Designing a nanobody against UPF0235 protein DVB33_08995

The target is UPF0235 protein DVB33_08995, from a Verrucomicrobiota bacterium: MHDRKNHPSNDSSNGVTRPSLPPPAFITTQADGVTLAIKLQPRASKNEIGESLGCQLRVKVTAAPVDSAANEALLHLLAETLDHPRSKMELIRGHTARQKIVKIYGITAAAIAQRLVGE

The starting nanobody, numbered sequentially along its chain, was: QVQLVETGGGLVQAGGSLRLSCAASGRIFSGSPIAWFRQAPGTEREFVALISRIGFRLYADSVKGRFVISRDNDKNMAYLQMNSLKSEDTAIYYCGALTPVRVNTDGFEFEEIYWGQGTQVTVSS

Predicted structure:
């Protein structure tokens, strides 16, 4: 990956005038969808998608962690943010932990990235 | 038609901190991802950090854990808090409003729409 960027282009193979970033490490491609590595922060002041943090995406929810409410808030926020059915999302790891894995069926890593960055 | 203005650069010792500001005029701020890039002499402009409209943040590996990007949509401002500065952070820093976003198998591509004139950051040892 070579960094030629940001000016009226010449037409070399590395002469892209637009910046380029690698895919986020928290998304892992699967045959039937993706998994997202999540670090959940419950009892936050608002629901929001945060930043890429190492290999995890920080997600904040207002819900308390005690009664599965934080897990439901997480999946609902992801469905809303990605415009993708809640029924295609499954918490597969971390039901009682802040570090979670969410499986999302029927979507590509590219579509997720587009929704997170291009919105 | 629209301008972005970077401020807050200067000379700082290694280990120090600076906060850069990006002020937008016109309509480009709402809805666009805002990003910081930097360019040292004799190099190409490199990505530093991005914040999307919804608050999603990305960082280059070289600045993760040291830099924090934020935005205030009500004020049409974006900020880059730079901590634990190193000599290799010396560069002209640019903010830009980037849209549309395209994603391919190699990563994200952005179309540059608007850039500021830049602000110099110099980190002395």
């Amino acid at each position: 990956m070579h960094d030629r960027k940001n000016h009226p282009s010449n037409d070399s193979s590395n002469g892209v005038t637009r910046p380029s970033l690698p895919p986020p490490a928290f998304i892992t491609t699967q045959a039937d969808g993706v998994t997202l590595a999540i670090k959940l922060q419950p009892r936050a002041s608002k629901n929001e998608i945060g930043e890429s943090l190492g290999c995890q995406l920080r997600v904040k929810v207002t819900a308390a962690p005690v009664d599965s409410a934080a897990n439901e808030a997480l999946l609902h926020l992801l469905a809303e943010t990605l415009d993708h059915p809640r029924s295609k999302m499954e918490l597969i790891r971390g039901h009682t932990a802040r570090q979670k894995i969410v499986k999302i069926y029927g979507i590509t890593a590219a579509a997720i990235a587009q929704r997170l960055v291009g919105e | 038609q629209v301008q972005l203005v970077e401020t807050g650069g200067g000379l700082v010792q290694a280990g120090g901190s600076l906060r850069l500001s990006c002020a937008a005029s016109g309509r480009i701020f709402s809805g666009s991802p805002i990003a910081w890039f930097r360019q040292a002499p004799g190099t190409e402009r490199e990505f530093v950090a991005l914040i999307s409209r919804i608050g999603f943040r990305l960082y280059a590996d070289s600045v993760k854990g040291r830099f924090v990007i934020s935005r205030d949509n009500d004020k049409n401002m974006a900020y880059l808090q730079m901590n634990s500065l190193k000599s290799e952070d010396t560069a002209i820093y640019y903010c830009g409003a980037l849209t549309p976003v395209r994603v391919n198998t190699d990563g994200f591509e952005f179309e540059e729409i608007y850039w500021g004139q830049g602000t110099q950051v110099t980190v002395s040892s």

All structures and binding effects described here were predicted by computer, and none was measured.

The first trial made the mutation G55F in the binder's CDR2, where the glycine only grazed target residues Ile49 and Gly50. The variant scored about level with the starting design and was not kept. Phenylalanine grazed the same residues, so its ring apparently found no surface to settle against.

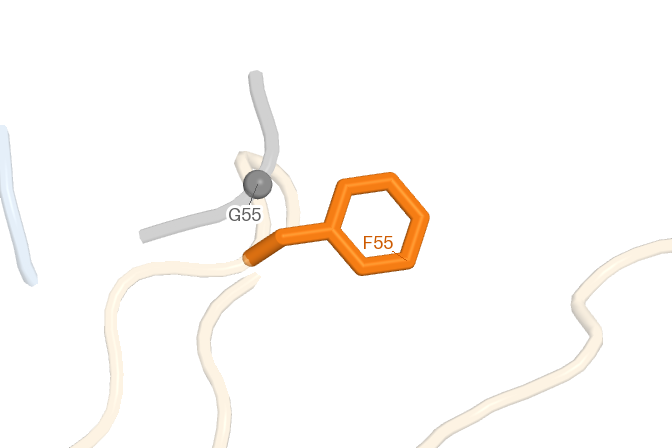
G55F, with no target residue near enough to draw; close-ups show old side chains in gray, new ones in orange and target residues in blue. Dashes in these pictures mark polar contacts in a single prediction; the discussion ignores those that don't recur across predictions.

Trial 2 made P100L in CDR3, at a proline with no consistent target contact. The predicted effect was positive, and this became the best design so far. Leucine had no consistent contact either, so the contacts do not explain the gain. Removing proline's backbone constraint may have helped the loop.

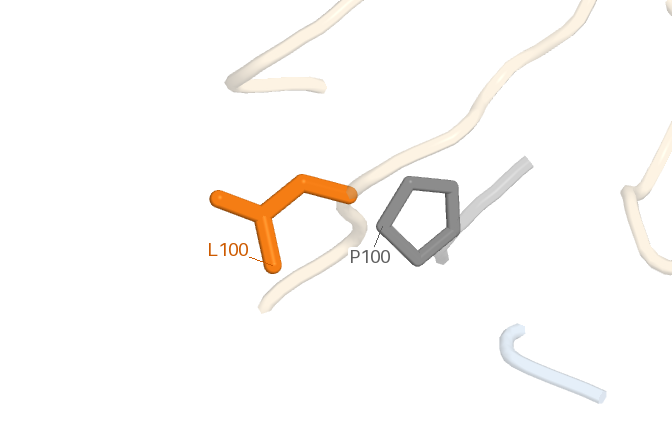
P100L, with no target residue near enough to draw.

Trial 3 combined P33F in CDR1 with R53Y, I54W and R57Y in CDR2. Pro33 lay against the target's Val117, Arg53 against its Glu119 and Ile54 against its Leu116. Arg57 touched target Glu51 and formed backbone hydrogen bonds with target Gly50 and Ser52. The variant scored far below the best design so far and was dropped. No reliable binding arrangement emerged. So many aromatic rings may have crowded the interface, but no single mutation could be blamed.

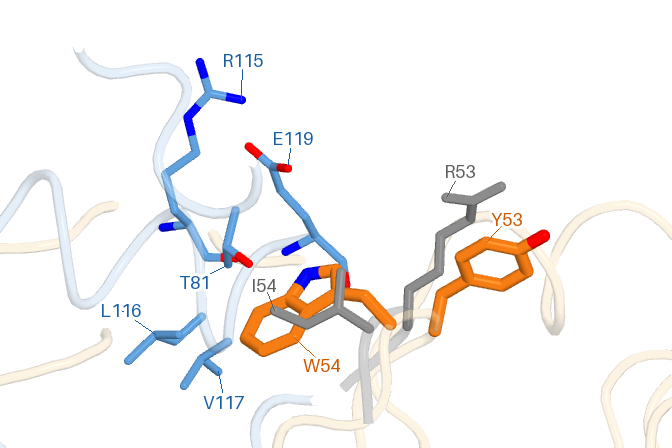
I54W and R53Y overlaid on the earlier pose, with target Thr81, Arg115, Leu116, Val117 and Glu119.

In trial 4, I54V shortened the CDR2 side chain that rested on the target's Leu116. Predicted binding was essentially unchanged, and isoleucine stayed. Valine still reached Leu116 and also touched target Thr81, suggesting that a slightly smaller branched hydrophobic residue could do the same job.

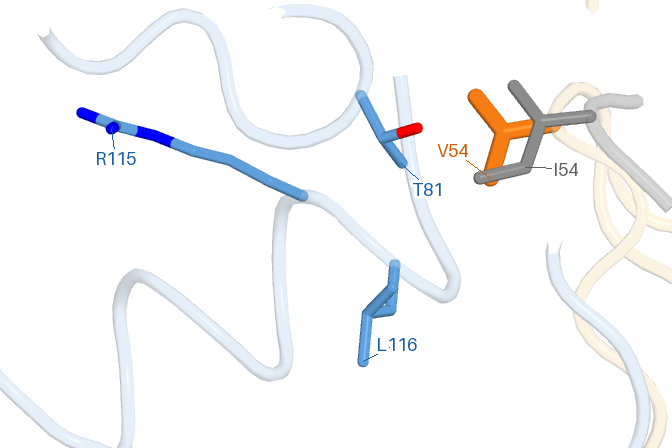
I54V beside target Thr81, Arg115 and Leu116.

Trial 5 brought together P33R in CDR1 and S52R, R53V and F56Y in CDR2. The binder's Pro33 and Ser52 both touched target Val117, with the serine also hydrogen bonding to the backbone of target Leu116. Arg53 lay against target Glu119, and Phe56 sat among the target's Phe26, Ile49, Leu57, Leu116 and Val117. The predicted effect was strongly negative, and the set was discarded. The variant could not be placed on the target with confidence. Long, charged arginines and an added hydroxyl plausibly suited this greasy patch poorly, though their effects were not separated.

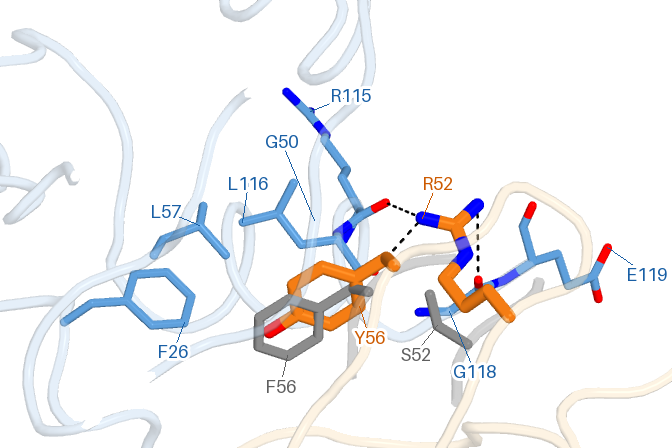
F56Y and S52R, with target residues including Phe26, Leu57, Leu116 and Glu119.

Trial 6 tested P33A alone, at the CDR1 proline lying against the target's Val117. This variant was predicted to bind more weakly and was set aside. Alanine hardly reached Val117, and the binder shifted, trading contacts elsewhere. A methyl group was probably too small to cover the valine.

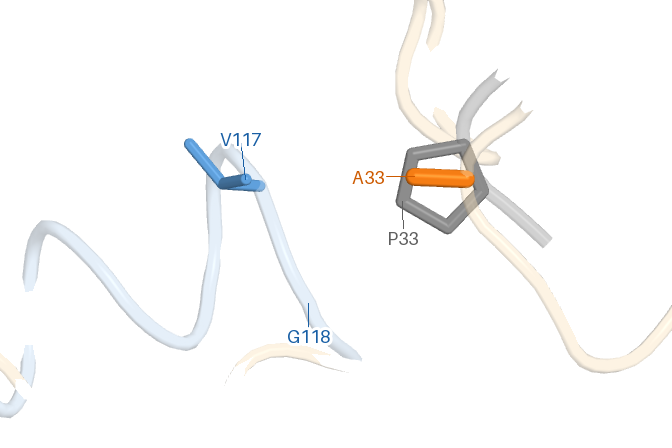
P33A beside target Val117 and Gly118.

Trial 7 introduced G107V in CDR3, where the glycine skimmed the target's Leu21, Pro22 and Pro23. The result was inferior by the score, so glycine remained. Valine did pack against target Ser20 and Leu21, which shows that added contact need not improve a design. The loop may have needed a backbone shape that glycine adopts easily and a branched residue resists.

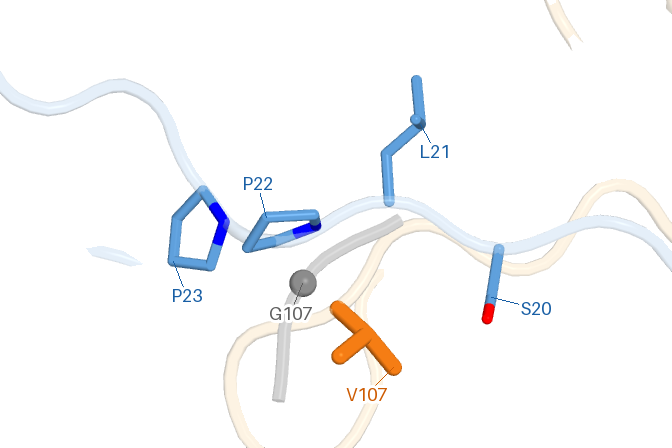
G107V beside target Ser20, Leu21, Pro22 and Pro23.

Trial 8 joined P33I in CDR1, L58I in CDR2, and V103A and E112V in CDR3. Pro33 touched target Val117, while Leu58 only brushed target Leu21, Ser52 and Val117. Val103 rested on Ala110, Ala113 and Gln114 of a target helix, and Glu112 had no lasting contact. The combination scored above the best design so far, and all four mutations were carried forward.

The binder settled into a shifted position. Ile33 covered target Val117, Ile58 packed against target Leu21, and Ala103 retained only target Ala113. Val112 lay on target Pro19 and formed a backbone hydrogen bond with target Thr17, while the binder's Leu100 now reached target Gln114 and Val117. Valine favors an extended backbone, which may have helped CDR3 pair with the target's N-terminal stretch, but the credit belonged to the set as a whole.

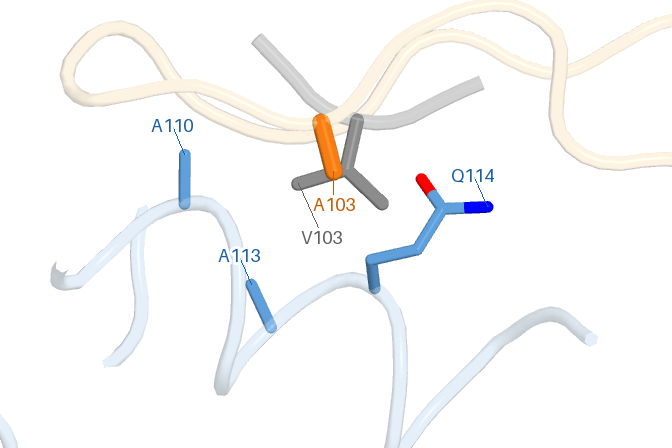
V103A beside target Ala110, Ala113 and Gln114.

In trial 9, F108W enlarged a CDR3 ring that contacted the target's Leu21, Pro24, Ala113 and Val117, at a position whose backbone hydrogen bonded with that of Leu21. The variant was predicted to bind more tightly and became the best design so far. Tryptophan kept the hydrogen bond and the packing on Pro24, Ala113 and Val117, though not on Leu21, and the binder's Leu100 gained contact with target Ala113. The broader ring probably filled the space between the target's proline-rich loop and its helix more fully.

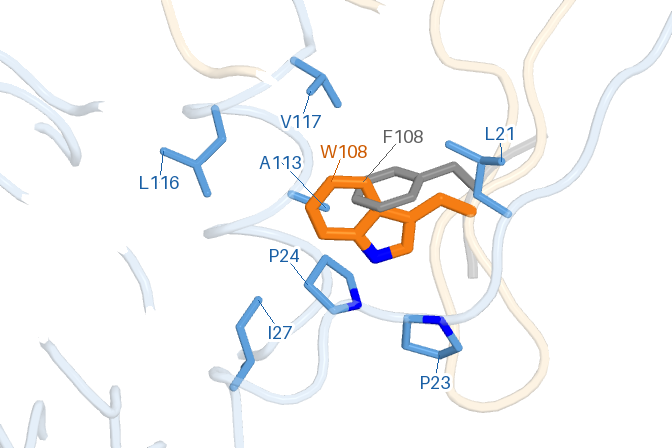
F108W among target residues including Leu21, Pro24, Ala113 and Val117.

Trial 10 paired S52Y and R57F in CDR2 with T99N and Y114W in CDR3. The binder's Ser52 hydrogen bonded to target Leu116 and touched target Val117, while Arg57 bonded to the backbone of target Gly50 and Ser52 and touched target Glu51. Thr99 grazed target Glu119, and Tyr114 had no consistent partner. By the score the variant was far inferior, and it was rejected.

The binder moved. Tyr52 still touched target Val117 but lacked the hydrogen bond, Phe57 and Asn99 had no stable contacts, and Trp114 merely brushed target His7. The binder's Phe56 also lost target Leu57 and Leu116. A bulky ring replacing the small serine could have pried CDR2 away, although that mutation was not tested alone.

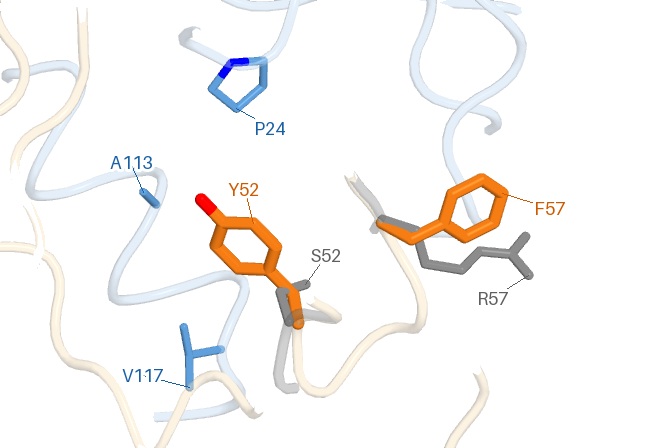
R57F and S52Y, with the earlier binder overlaid on the new pose, and target Pro24, Ala113 and Val117.

Trial 11 made I33Y at the CDR1 residue covering the target's Val117. It scored below the best design so far, and isoleucine was retained. Tyrosine still touched Val117, but the binder's Arg53 lost its hydrogen bond to the backbone of target Glu119, and Phe56 lost target Ser52. Taken with the alanine result, this suggested a site for a medium-sized side chain, where a large ring disturbs its neighbors.

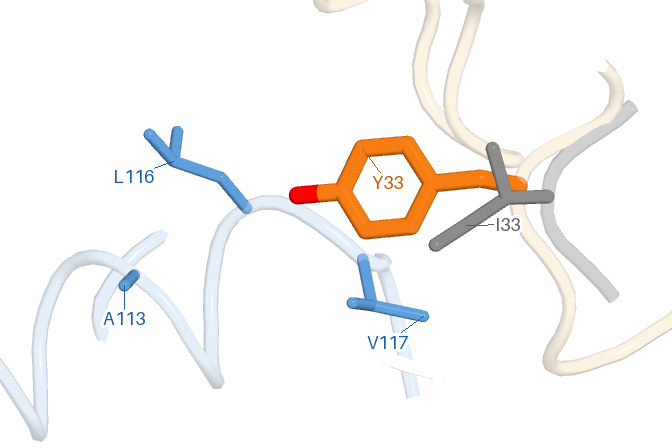
I33Y beside target Ala113, Leu116 and Val117.

Trial 12 made Y114R at a CDR3 position without lasting target contact. The predicted effect was neutral, and the mutation was not adopted. Arginine found no steady partner either, so the position probably mattered little to the interface. A new hydrogen bond from the backbone of the binder's Trp108 to target Ser20 brought no clear benefit.

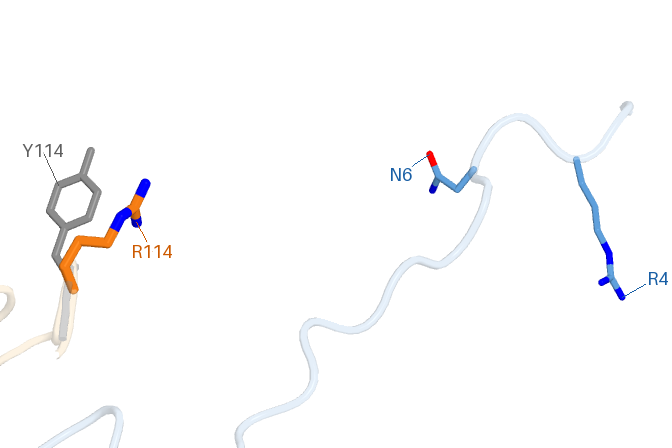
Y114R with target Arg4 and Asn6.

Trial 13 altered CDR2 with L50M, S52D, R53M and I58L. Leu50 brushed the target's Leu21, and Ile58 packed against it. The binder's Ser52 bonded to target Leu116 and touched target Val117, while Arg53 hydrogen bonded to the backbone of target Gly118 and Glu119. The variant was predicted to bind much more weakly and was abandoned. It had no dependable pose from which to read contacts. One possible cause was aspartate, which normally cannot donate a hydrogen bond as serine does and is costly to bury.

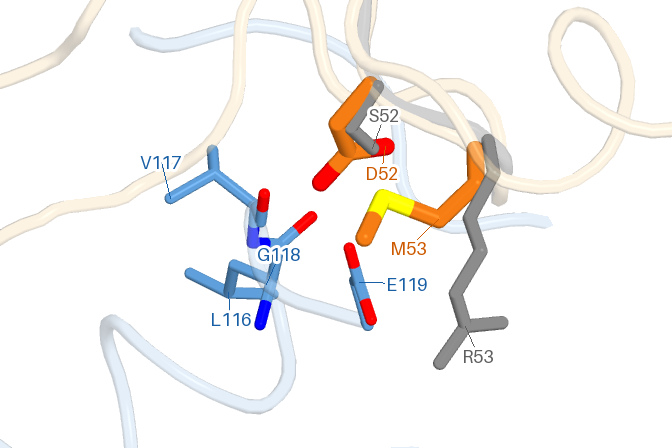
R53M and S52D overlaid on the earlier pose, with target Leu116, Val117, Gly118 and Glu119.

Trial 14 made I54F, at the CDR2 isoleucine resting on the target's Leu116. The score fell far below that of the best design so far, and isoleucine stayed. Phenylalanine touched target Thr81 instead of Leu116. Nearby, the binder's Phe56 lost target Ser52 and Leu116, and Arg57 lost its backbone bond to target Ser52. Since valine had been tolerated here, the ring was probably too bulky and dislodged the loop.

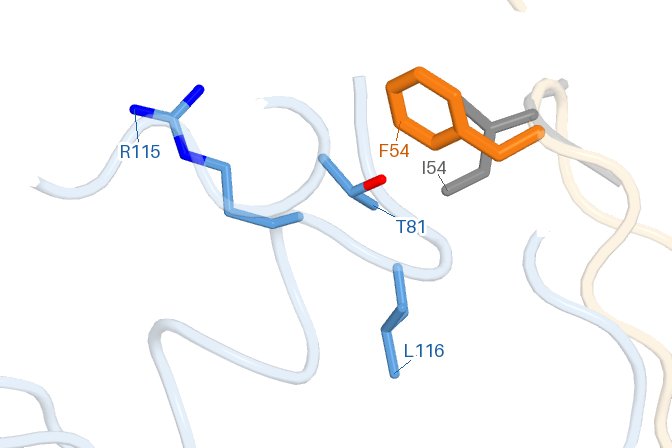
I54F beside target Thr81, Arg115 and Leu116.

In trial 15, R57V replaced the CDR2 arginine that touched target Glu51 and bonded through its backbone to target Gly50 and Ser52. The two designs scored about the same, so arginine was kept. Valine preserved all these contacts. Despite the neighboring glutamate, the positive charge seemed to matter little, and the backbone probably did the work.

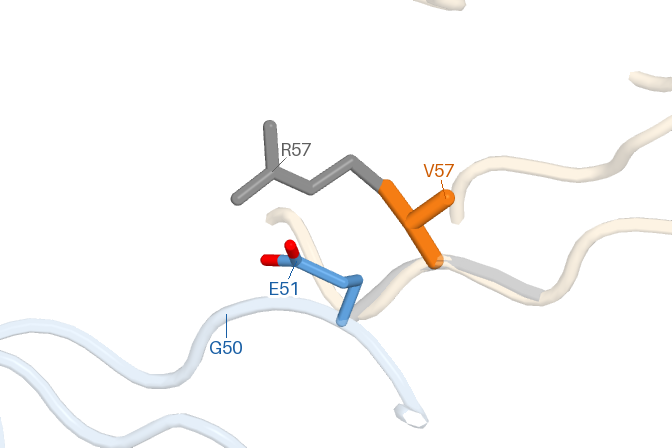
R57V beside target Gly50 and Glu51.

Trial 16 combined G31K in CDR1, R53D and R57A in CDR2, and D106A in CDR3. Gly31 skimmed target Glu119, and Asp106 skimmed target Pro23. Arg53 bonded to the backbone of target Gly118 and Glu119, and Arg57 paired with target Gly50 and Ser52 while touching target Glu51. Predicted binding hardly changed, and none of the mutations was kept. Lys31 and Ala106 remained marginal, Ala57 held the same contacts as arginine, and Asp53 had no steady contact. The hydrogen bonds of Arg53 therefore looked dispensable, unless another mutation offset their loss.

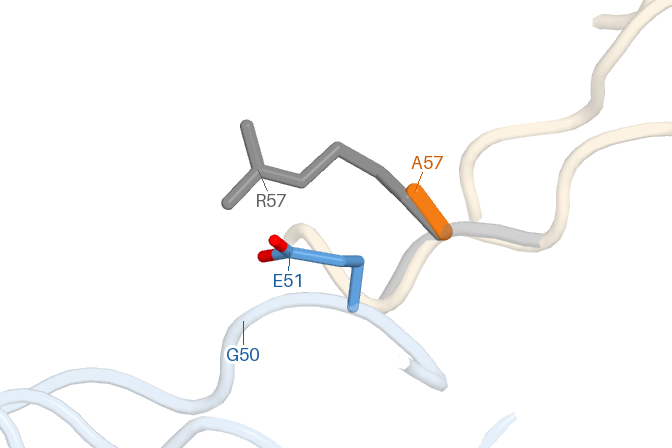
R57A beside target Gly50 and Glu51.

The best design overall came from trial 9 and carried P33I, L58I, P100L, V103A, F108W and E112V. It scored far above the starting nanobody, with a confidently predicted interface. Its sequence was: QVQLVETGGGLVQAGGSLRLSCAASGRIFSGSIIAWFRQAPGTEREFVALISRIGFRIYADSVKGRFVISRDNDKNMAYLQMNSLKSEDTAIYYCGALTLVRANTDGWEFEVIYWGQGTQVTVSS

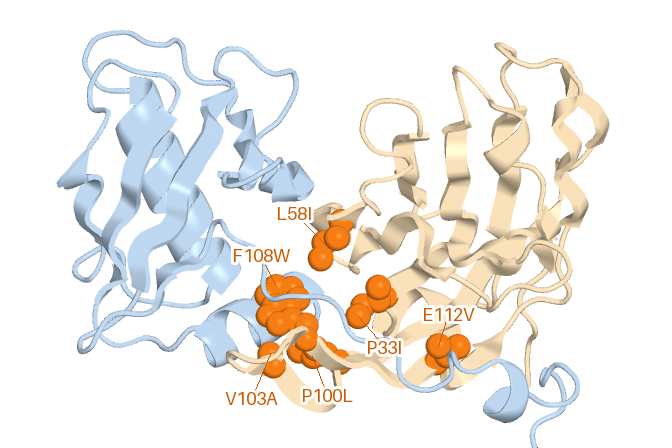
The final complex, with the target in pale blue, the binder in pale orange and side chains that differ from the start as orange spheres.

The predictions favor a binder that covers the target's hydrophobic patch around Ala113, Leu116 and Val117 with closely fitted side chains. On the binder, that means a medium aliphatic residue at position 33, isoleucine or valine at 54, leucine at 100 and tryptophan at 108. Phe56 and Phe110 add aromatic packing, though neither was varied alone. The small, hydrogen-bonding Ser52 looks worth keeping, since every variant that replaced it fared far worse, always alongside other mutations.

The favored design also pairs backbone with backbone: binder positions 108, 110 and 112 with target Leu21, Pro19 and Thr17, and binder position 57, which accepted arginine, valine or alanine, with target Gly50 and Ser52. Framework Phe37 and Phe47, together with Ile58, cover the target's N-terminal stretch at Val16, Pro19 and Leu21. The predictions argue against alanine or tyrosine at binder position 33, an aromatic ring at 54 and valine in place of Gly107, and they show no clear reward for changing the peripheral positions 55 and 114.